The target is a bacterial Phage-Barnase-EndoU-ColicinE5/D-RelE like nuclease 3 domain-containing protein: MSQKYYLEAATPLGKKIHTTKSYWNYIVNRKHPEIKNQKHKAIETLTNPDTIKQSQVDEKVFLYYQKITDKYFCIVAKHLDVNGYIVTAYITKKLAKGKIIWQSQAKLSYSRQKRYNFFTNPV

The starting design is a 65-residue minibinder with three helices: EEEEDEDEEDEDFLIYAFIQLTSYIKRKFGKLSPERLFELIDRIFENEELFEKFMSRVEEEYERQ

Backbone model:
Amino acid sequence: MSQKYYLEAATPLGKKIHTTKSYWNYIVNRKHPEIKNQKHKAIETLTNPDTIKQSQVDEKVFLYYQKITDKYFCIVAKHLDVNGYIVTAYITKKLAKGKIIWQSQAKLSYSRQKRYNFFTNPV
Amino acid sequence: EEEEDEDEEDEDFLIYAFIQLTSYIKRKFGKLSPERLFELIDRIFENEELFEKFMSRVEEEYERQ
Repeated sequence: MSQKYYLEAATPLGKKIHTTKSYWNYIVNRKHPEIKNQKHKAIETLTNPDTIKQSQVDEKVFLYYQKITDKYFCIVAKHLDVNGYIVTAYITKKLAKGKIIWQSQAKLSYSRQKRYNFFTNPV
Repeated sequence: EEEEDEDEEDEDFLIYAFIQLTSYIKRKFGKLSPERLFELIDRIFENEELFEKFMSRVEEEYERQ
């Protein structure tokens, strides 16, 4: 069975996001050369993001973030029912503006611990 | 404190391009199942000549706004 997709990943939102080799190469060659050879990181970011934000531009577009050292790997995807497409991908210092709609268990636990410590041991 | 405002400028263009692509397909073929819409998008992306023509046209329209 020939592989139709160059990259495909299931996300925590229950979506299967994919792209083709031609479109990934377009992103790499024309927009974001820093993600060249980062297919595995893109899959990891979609599969196991730290944070997902909803785009301010389109309600069906979501930004998947995973922290890497002092920066973030970002995959922007458009959801189409149970499937979706990678719109773009890049490495950035900051998260885009937008509503956080999902956070990982590790990220969520950290946020709750931080808030809990504030209430019990205020400085 | 410092806002999260270092978006990549091409993000907006690419979101615009996907909106135009899906709108074009829906106008041409009417109401489609998500699976059929998905298949048509894949067909366009796999055809390098068609893809490049589409993206060039969309880029020209985007810059005229």

The binder's first helix lays L14, I15 and F18 across a largely hydrophobic surface that includes target V57, V61, Y85 and V87. Its second helix gathers around target Y85, and its third meets target Y23, Y26 and R30. All structures and binding effects here are computed, not measured. Each design is compared with the current lead, initially the starting design.

If the binder undergoes F18->M, its complex with the target is predicted to form about as readily. Methionine keeps the ring's contacts with target Y85 and V87 but loses target Y23. A flexible hydrophobic side chain seems adequate in this setting, but the change is not kept.

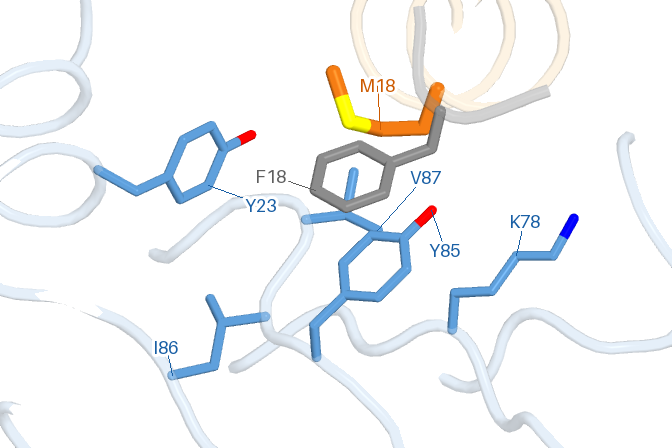
F18->M near target Y23, Y85 and V87, with the old side chain gray, the new one orange and target residues blue. The close-ups each come from a single predicted structure, whose polar contacts are dashed; the text goes by what most predictions agree on, which may be fewer bonds.

What E52->D produces is essentially unaltered predicted binding. The shorter acid, on the third helix, gives up a salt bridge and only grazes target R30, suggesting that this bridge contributes little here. The current lead stands.

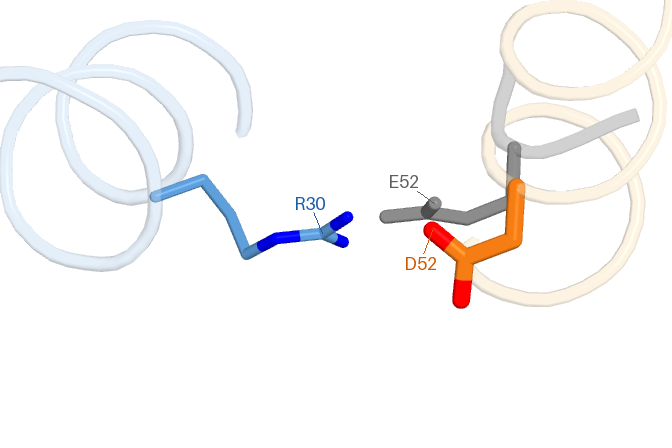
E52->D beside target R30.

The predicted effect of E3->Q/D10->A on binding is neutral. In the first helix, position 3 leaves target K97, while position 10 loses contact with target K31 and its hydrogen bond to target H32. These interactions appear dispensable, and neither change is kept.

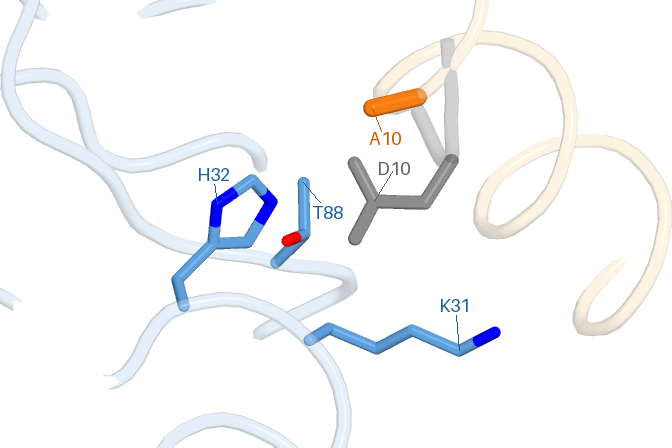
D10->A near target K31, H32 and T88.

With L14->M/I19->N/F38->Y, the complex is expected to form more readily. M14 retains target V87 and T88 and also reaches target Y26 and K31. N19 hydrogen-bonds to target D58 and K78, charged residues that isoleucine hardly touched. On the second helix, Y38 adds a hydrogen bond to target H18. Matching polar groups to polar neighbors plausibly helps, though no change can be credited alone. All three enter the current lead.

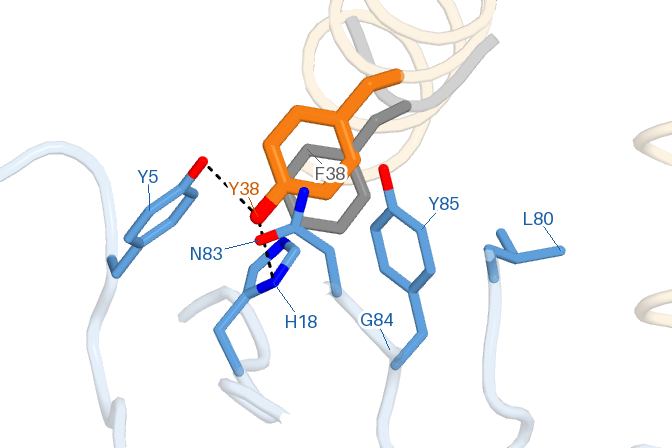
F38->Y among target H18, L80, N83 and Y85.

S56->D leaves modelled binding about the same. The third-helix serine has no stable contact with the target, and aspartate only brushes target R30, probably too loosely for the opposite charges to matter. Serine stays.

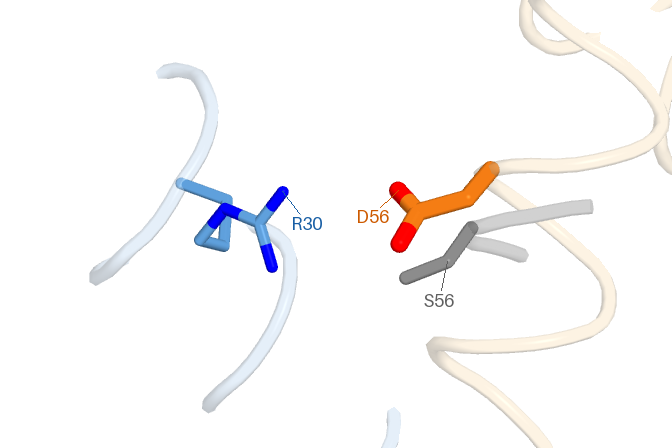
S56->D near target R30.

The computed effect of E1->D/I15->E/F51->L on binding is negative. Position 1 makes no lasting contact either way, and L51 keeps target Y23 and Y26 while adding target S22. Position 15 loses target V57 and D58, retaining only target V61. A carboxylate is plausibly a poor match for valines and a neighboring acid, but this design alone cannot assign blame. The set is dropped.

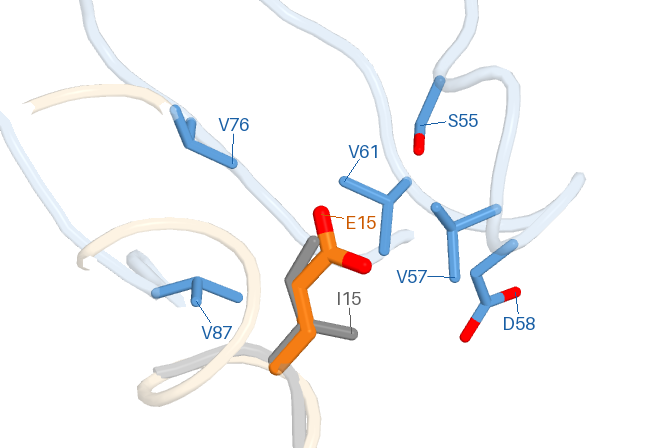
I15->E near target V57, D58 and V61.

If the binder undergoes E4->H, the complex is predicted to form as readily as before. Glutamate rests against target K94, whereas histidine finds no consistent partner, so this contact near the binder's end seems to matter little. The current lead is unchanged.

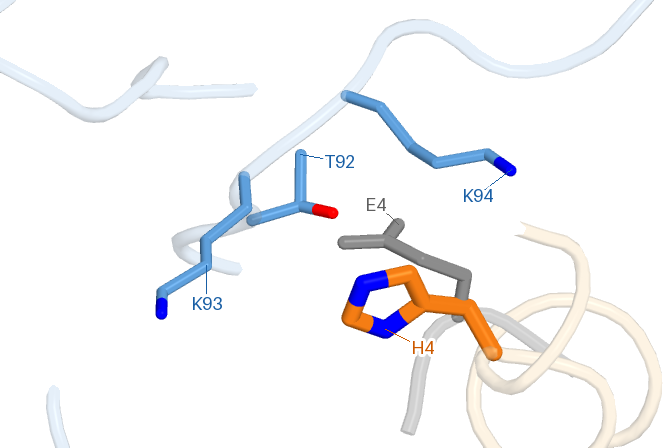
E4->H near target T92, K93 and K94.

What F51->L produces by itself is much tighter predicted binding. Leucine touches target Y23 and Y26 just as phenylalanine does, so the local contacts do not explain the gain. The smaller side chain may let the second helix settle differently: binder Y38 gains a hydrogen bond to the backbone of target L80 while easing away from target H18 and Y85, and binder E46 gains a backbone hydrogen bond with target S22. L51 joins the current lead. The earlier loss with E1->D/I15->E/F51->L now points to its companions, most plausibly I15->E.

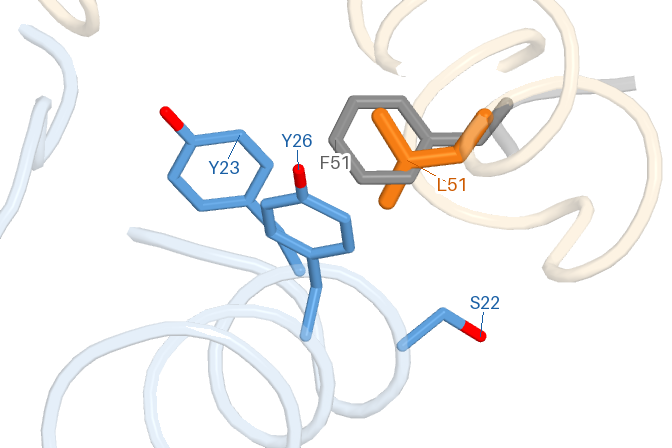
F51->L beside target S22, Y23 and Y26.

The modelled effect of E11->R/I41->V on binding is negative. R11 preserves glutamate's contact with target V76 and hydrogen bond to target Y90, and also reaches target L63. V41 still meets target Y85, though with a smaller hydrophobic surface. The contacts show no obvious cause for the loss, and the pair is set aside.

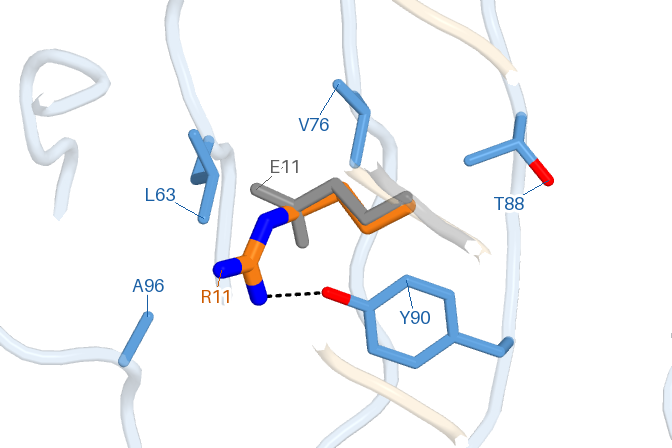
E11->R among target L63, V76 and Y90.

After F45->L, the complex is expected to form about as readily. This second-helix leucine keeps the backbone hydrogen bond with target T20 and still lies against target Y23 and Y85, although it no longer nestles against the threonine. An aromatic ring seems unnecessary here, but the current lead stays as it is.

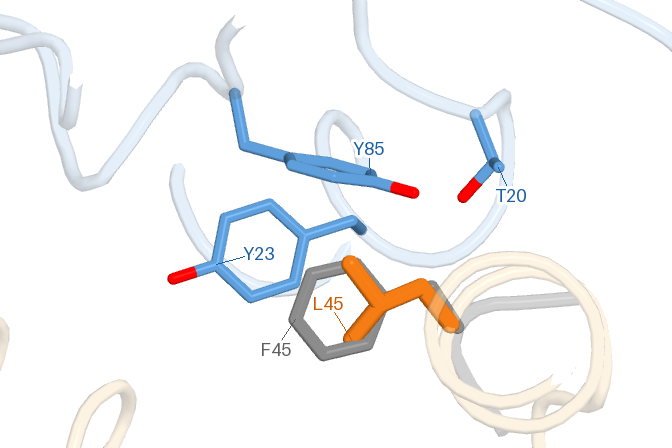
F45->L near target T20, Y23 and Y85.

What I41->F produces is weaker predicted binding. Both side chains touch target Y85, but with the larger one, binder F18 leaves target K78 and L80 for target Y23. Extra bulk may disturb the neighboring fit, and isoleucine is retained.

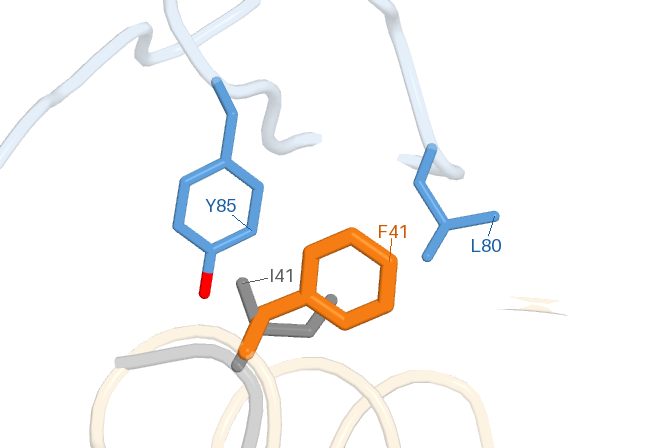
I41->F beside target L80 and Y85.

The predicted effect of E2->P/F18->M/E52->D on binding is negative. Position 2 stays out of the interface. M18 trades target K78 and L80 for target Y23 and V87, while D52 keeps the salt bridge to target R30 but loses target Y26. Binder Y38 and D42 also lose hydrogen bonds with target Y85. Two of these changes were harmless in the starting design, so the proline, the combination or the altered surroundings could be responsible. None is kept.

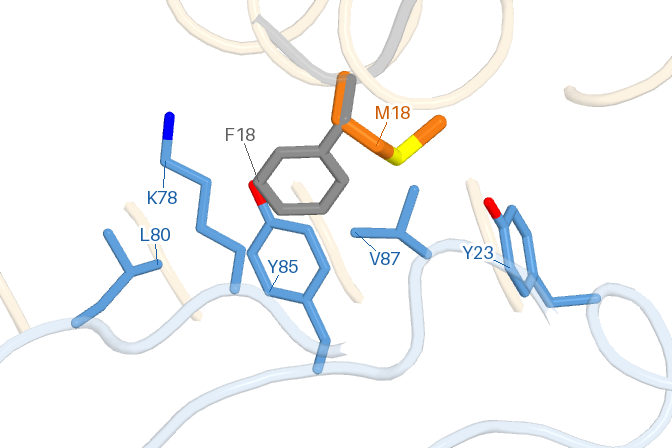
F18->M among target Y23, K78, L80, Y85 and V87.

If the binder undergoes E11->R alone, its complex is predicted to form as readily. Arginine again keeps target V76 and Y90 and adds target L63, so a long polar side chain of either charge seems to serve. This implicates I41->V, alone or in combination, in the loss with E11->R/I41->V. Glutamate stays.

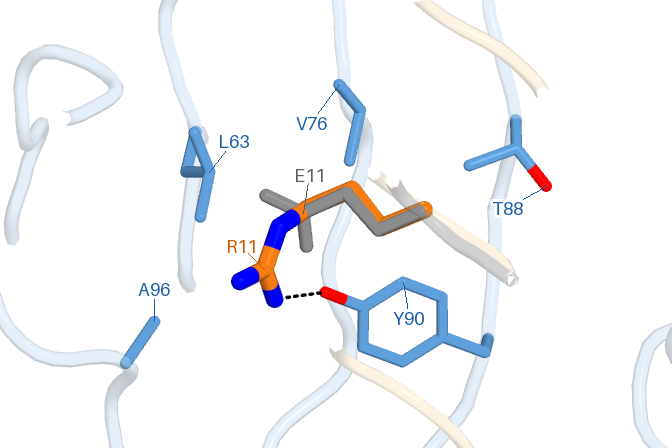
E11->R near target L63, V76, T88 and Y90.

What I41->Y/E46->Y/E52->M produces is much weaker computed binding. Y41 touches target L80 as well as target Y85, while binder F18 loses target L80. Y46 gives up the backbone hydrogen bond with target S22 and bonds to the backbone of target K4 and Y5. M52 lies against target Y26 and R30 but cannot form a salt bridge. Crowding at position 41 would agree with I41->F, though the causes are not separated. New contacts need not mean a better fit, and the set is discarded.

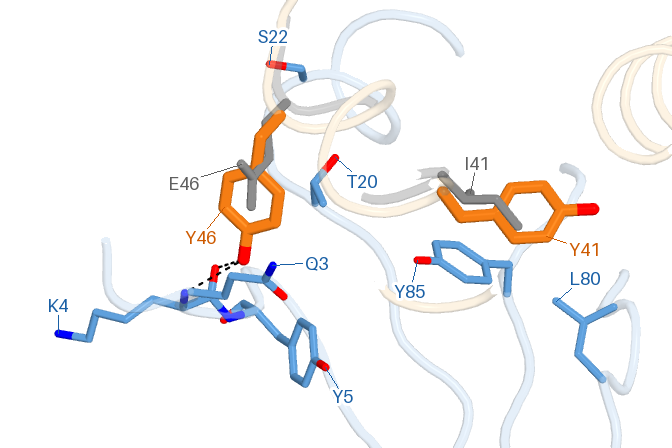
E46->Y and I41->Y with target K4, Y5, T20, S22, L80 and Y85.

The predicted effect of D10->E/F45->L on binding is positive. Where D10 only skims target K31 and H32, the longer glutamate lies along target R30 and K31 and forms a salt bridge with the arginine. L45 preserves the contacts with target T20, Y23 and Y85. Because F45->L alone was neutral on the same lead, the gain probably comes from glutamate's reach, or from the two changes together. Both enter the current lead.

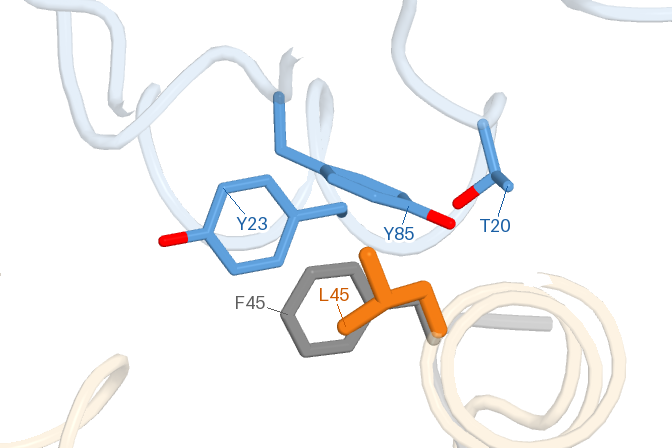
F45->L beside target T20, Y23 and Y85.

With F13->R/F18->Y/E59->F, the complex is expected to form far less readily. R13 replaces a ring resting on target R30 with a positive charge close to target R30 and K31. On the third helix, F59 still touches that arginine but forfeits a salt bridge. Y18 keeps target K78, Y85 and V87. A poorer charge match with the basic patch is a likely cause, although the added hydroxyl at position 18 could also cost something. The current lead stands.

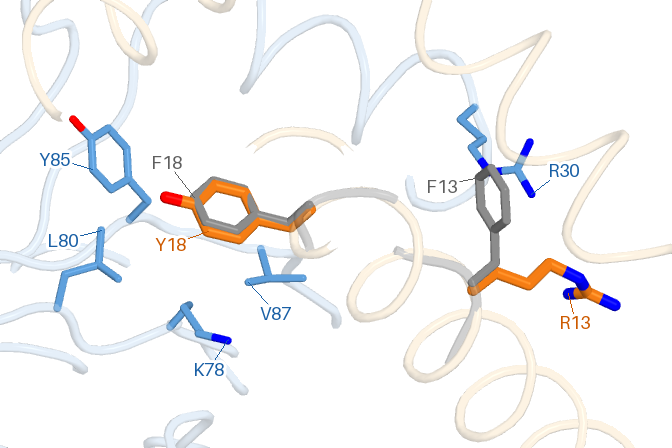
F18->Y and F13->R with target R30, K78, Y85 and V87.

What F18->M produces in the current lead is much weaker predicted binding. Methionine retains target Y85 and V87 but exchanges target K78 for target Y23. Binder E10 and F13 both lose hold of target R30, which pairs with binder E52 instead. The ring may now help seat the first helix, so phenylalanine stays. This same change was neutral in the starting design: tolerance at a position depends on the rest of the interface.

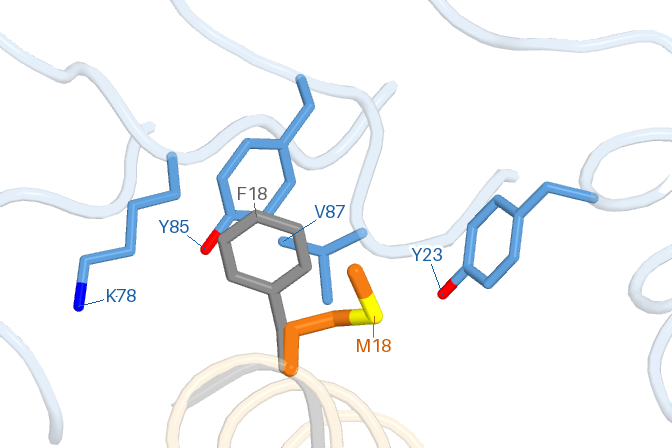
F18->M near target Y23, K78, Y85 and V87.

The computed effect of D12->S/F13->E/Y38->Q on binding is negative. Position 12 remains at the fringe of target V57. E13 leaves target R30 for a salt bridge with target K31, while binder E10 loses its bridge to target R30 and turns to target H32. Q38 hydrogen-bonds to target Y5 and N83 but surrenders tyrosine's contacts with target L80 and D81. Either rearrangement could explain the loss, and none of the changes is kept.

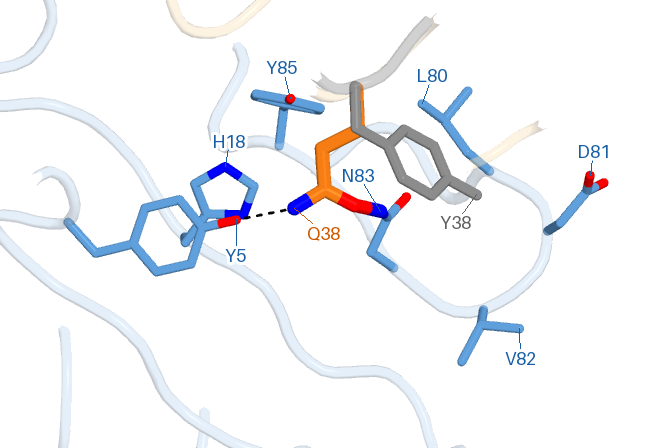
Y38->Q among target Y5, H18, L80, D81 and N83.

The best design overall carries D10->E/L14->M/I19->N/F38->Y/F45->L/F51->L and is predicted to bind far better than the start: EEEEDEDEEEEDFMIYAFNQLTSYIKRKFGKLSPERLYELIDRILENEELLEKFMSRVEEEYERQ

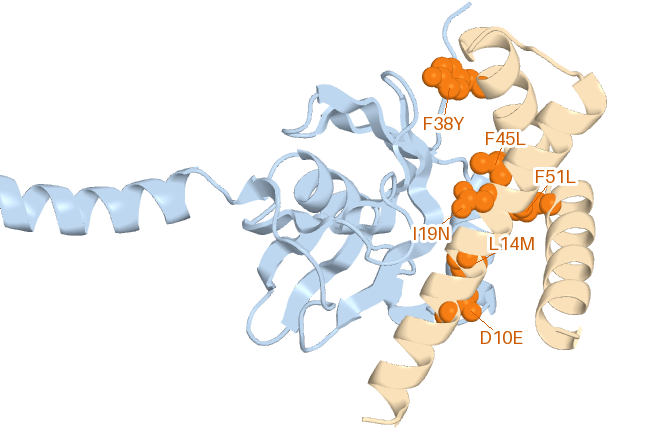
The final complex, with the target pale blue, the binder pale orange and side chains that differ from the start as orange spheres.

Against this target, the predictions favor a closely fitted hydrophobic center with polar partners around it. On the binder's first helix, that means M14 against target Y26, V87 and T88, a nonpolar I15 against target V57 and V61, and phenylalanine at 18 against target K78, Y85 and V87. On the other helices, they favor isoleucine at 41 beside target Y85 and, most clearly, leucine over phenylalanine at 51 beside target Y23 and Y26. Binder position 45 accepts either leucine or phenylalanine.

Around that center, the favored design has N19 hydrogen-bonding to target D58 and K78, Y38 to target D81, and D42 to target H18 and Y85, though M14, N19 and Y38 are supported only as a group. Glutamates at binder positions 10 and 59 pair with target R30, with binder F13 alongside. The predictions argue against a larger or smaller residue at binder position 41, and against methionine at 18 in the improved interface. Less certainly, since these came with other changes, they disfavor an acid at 15, a charge at 13 and the loss of the acid at 59.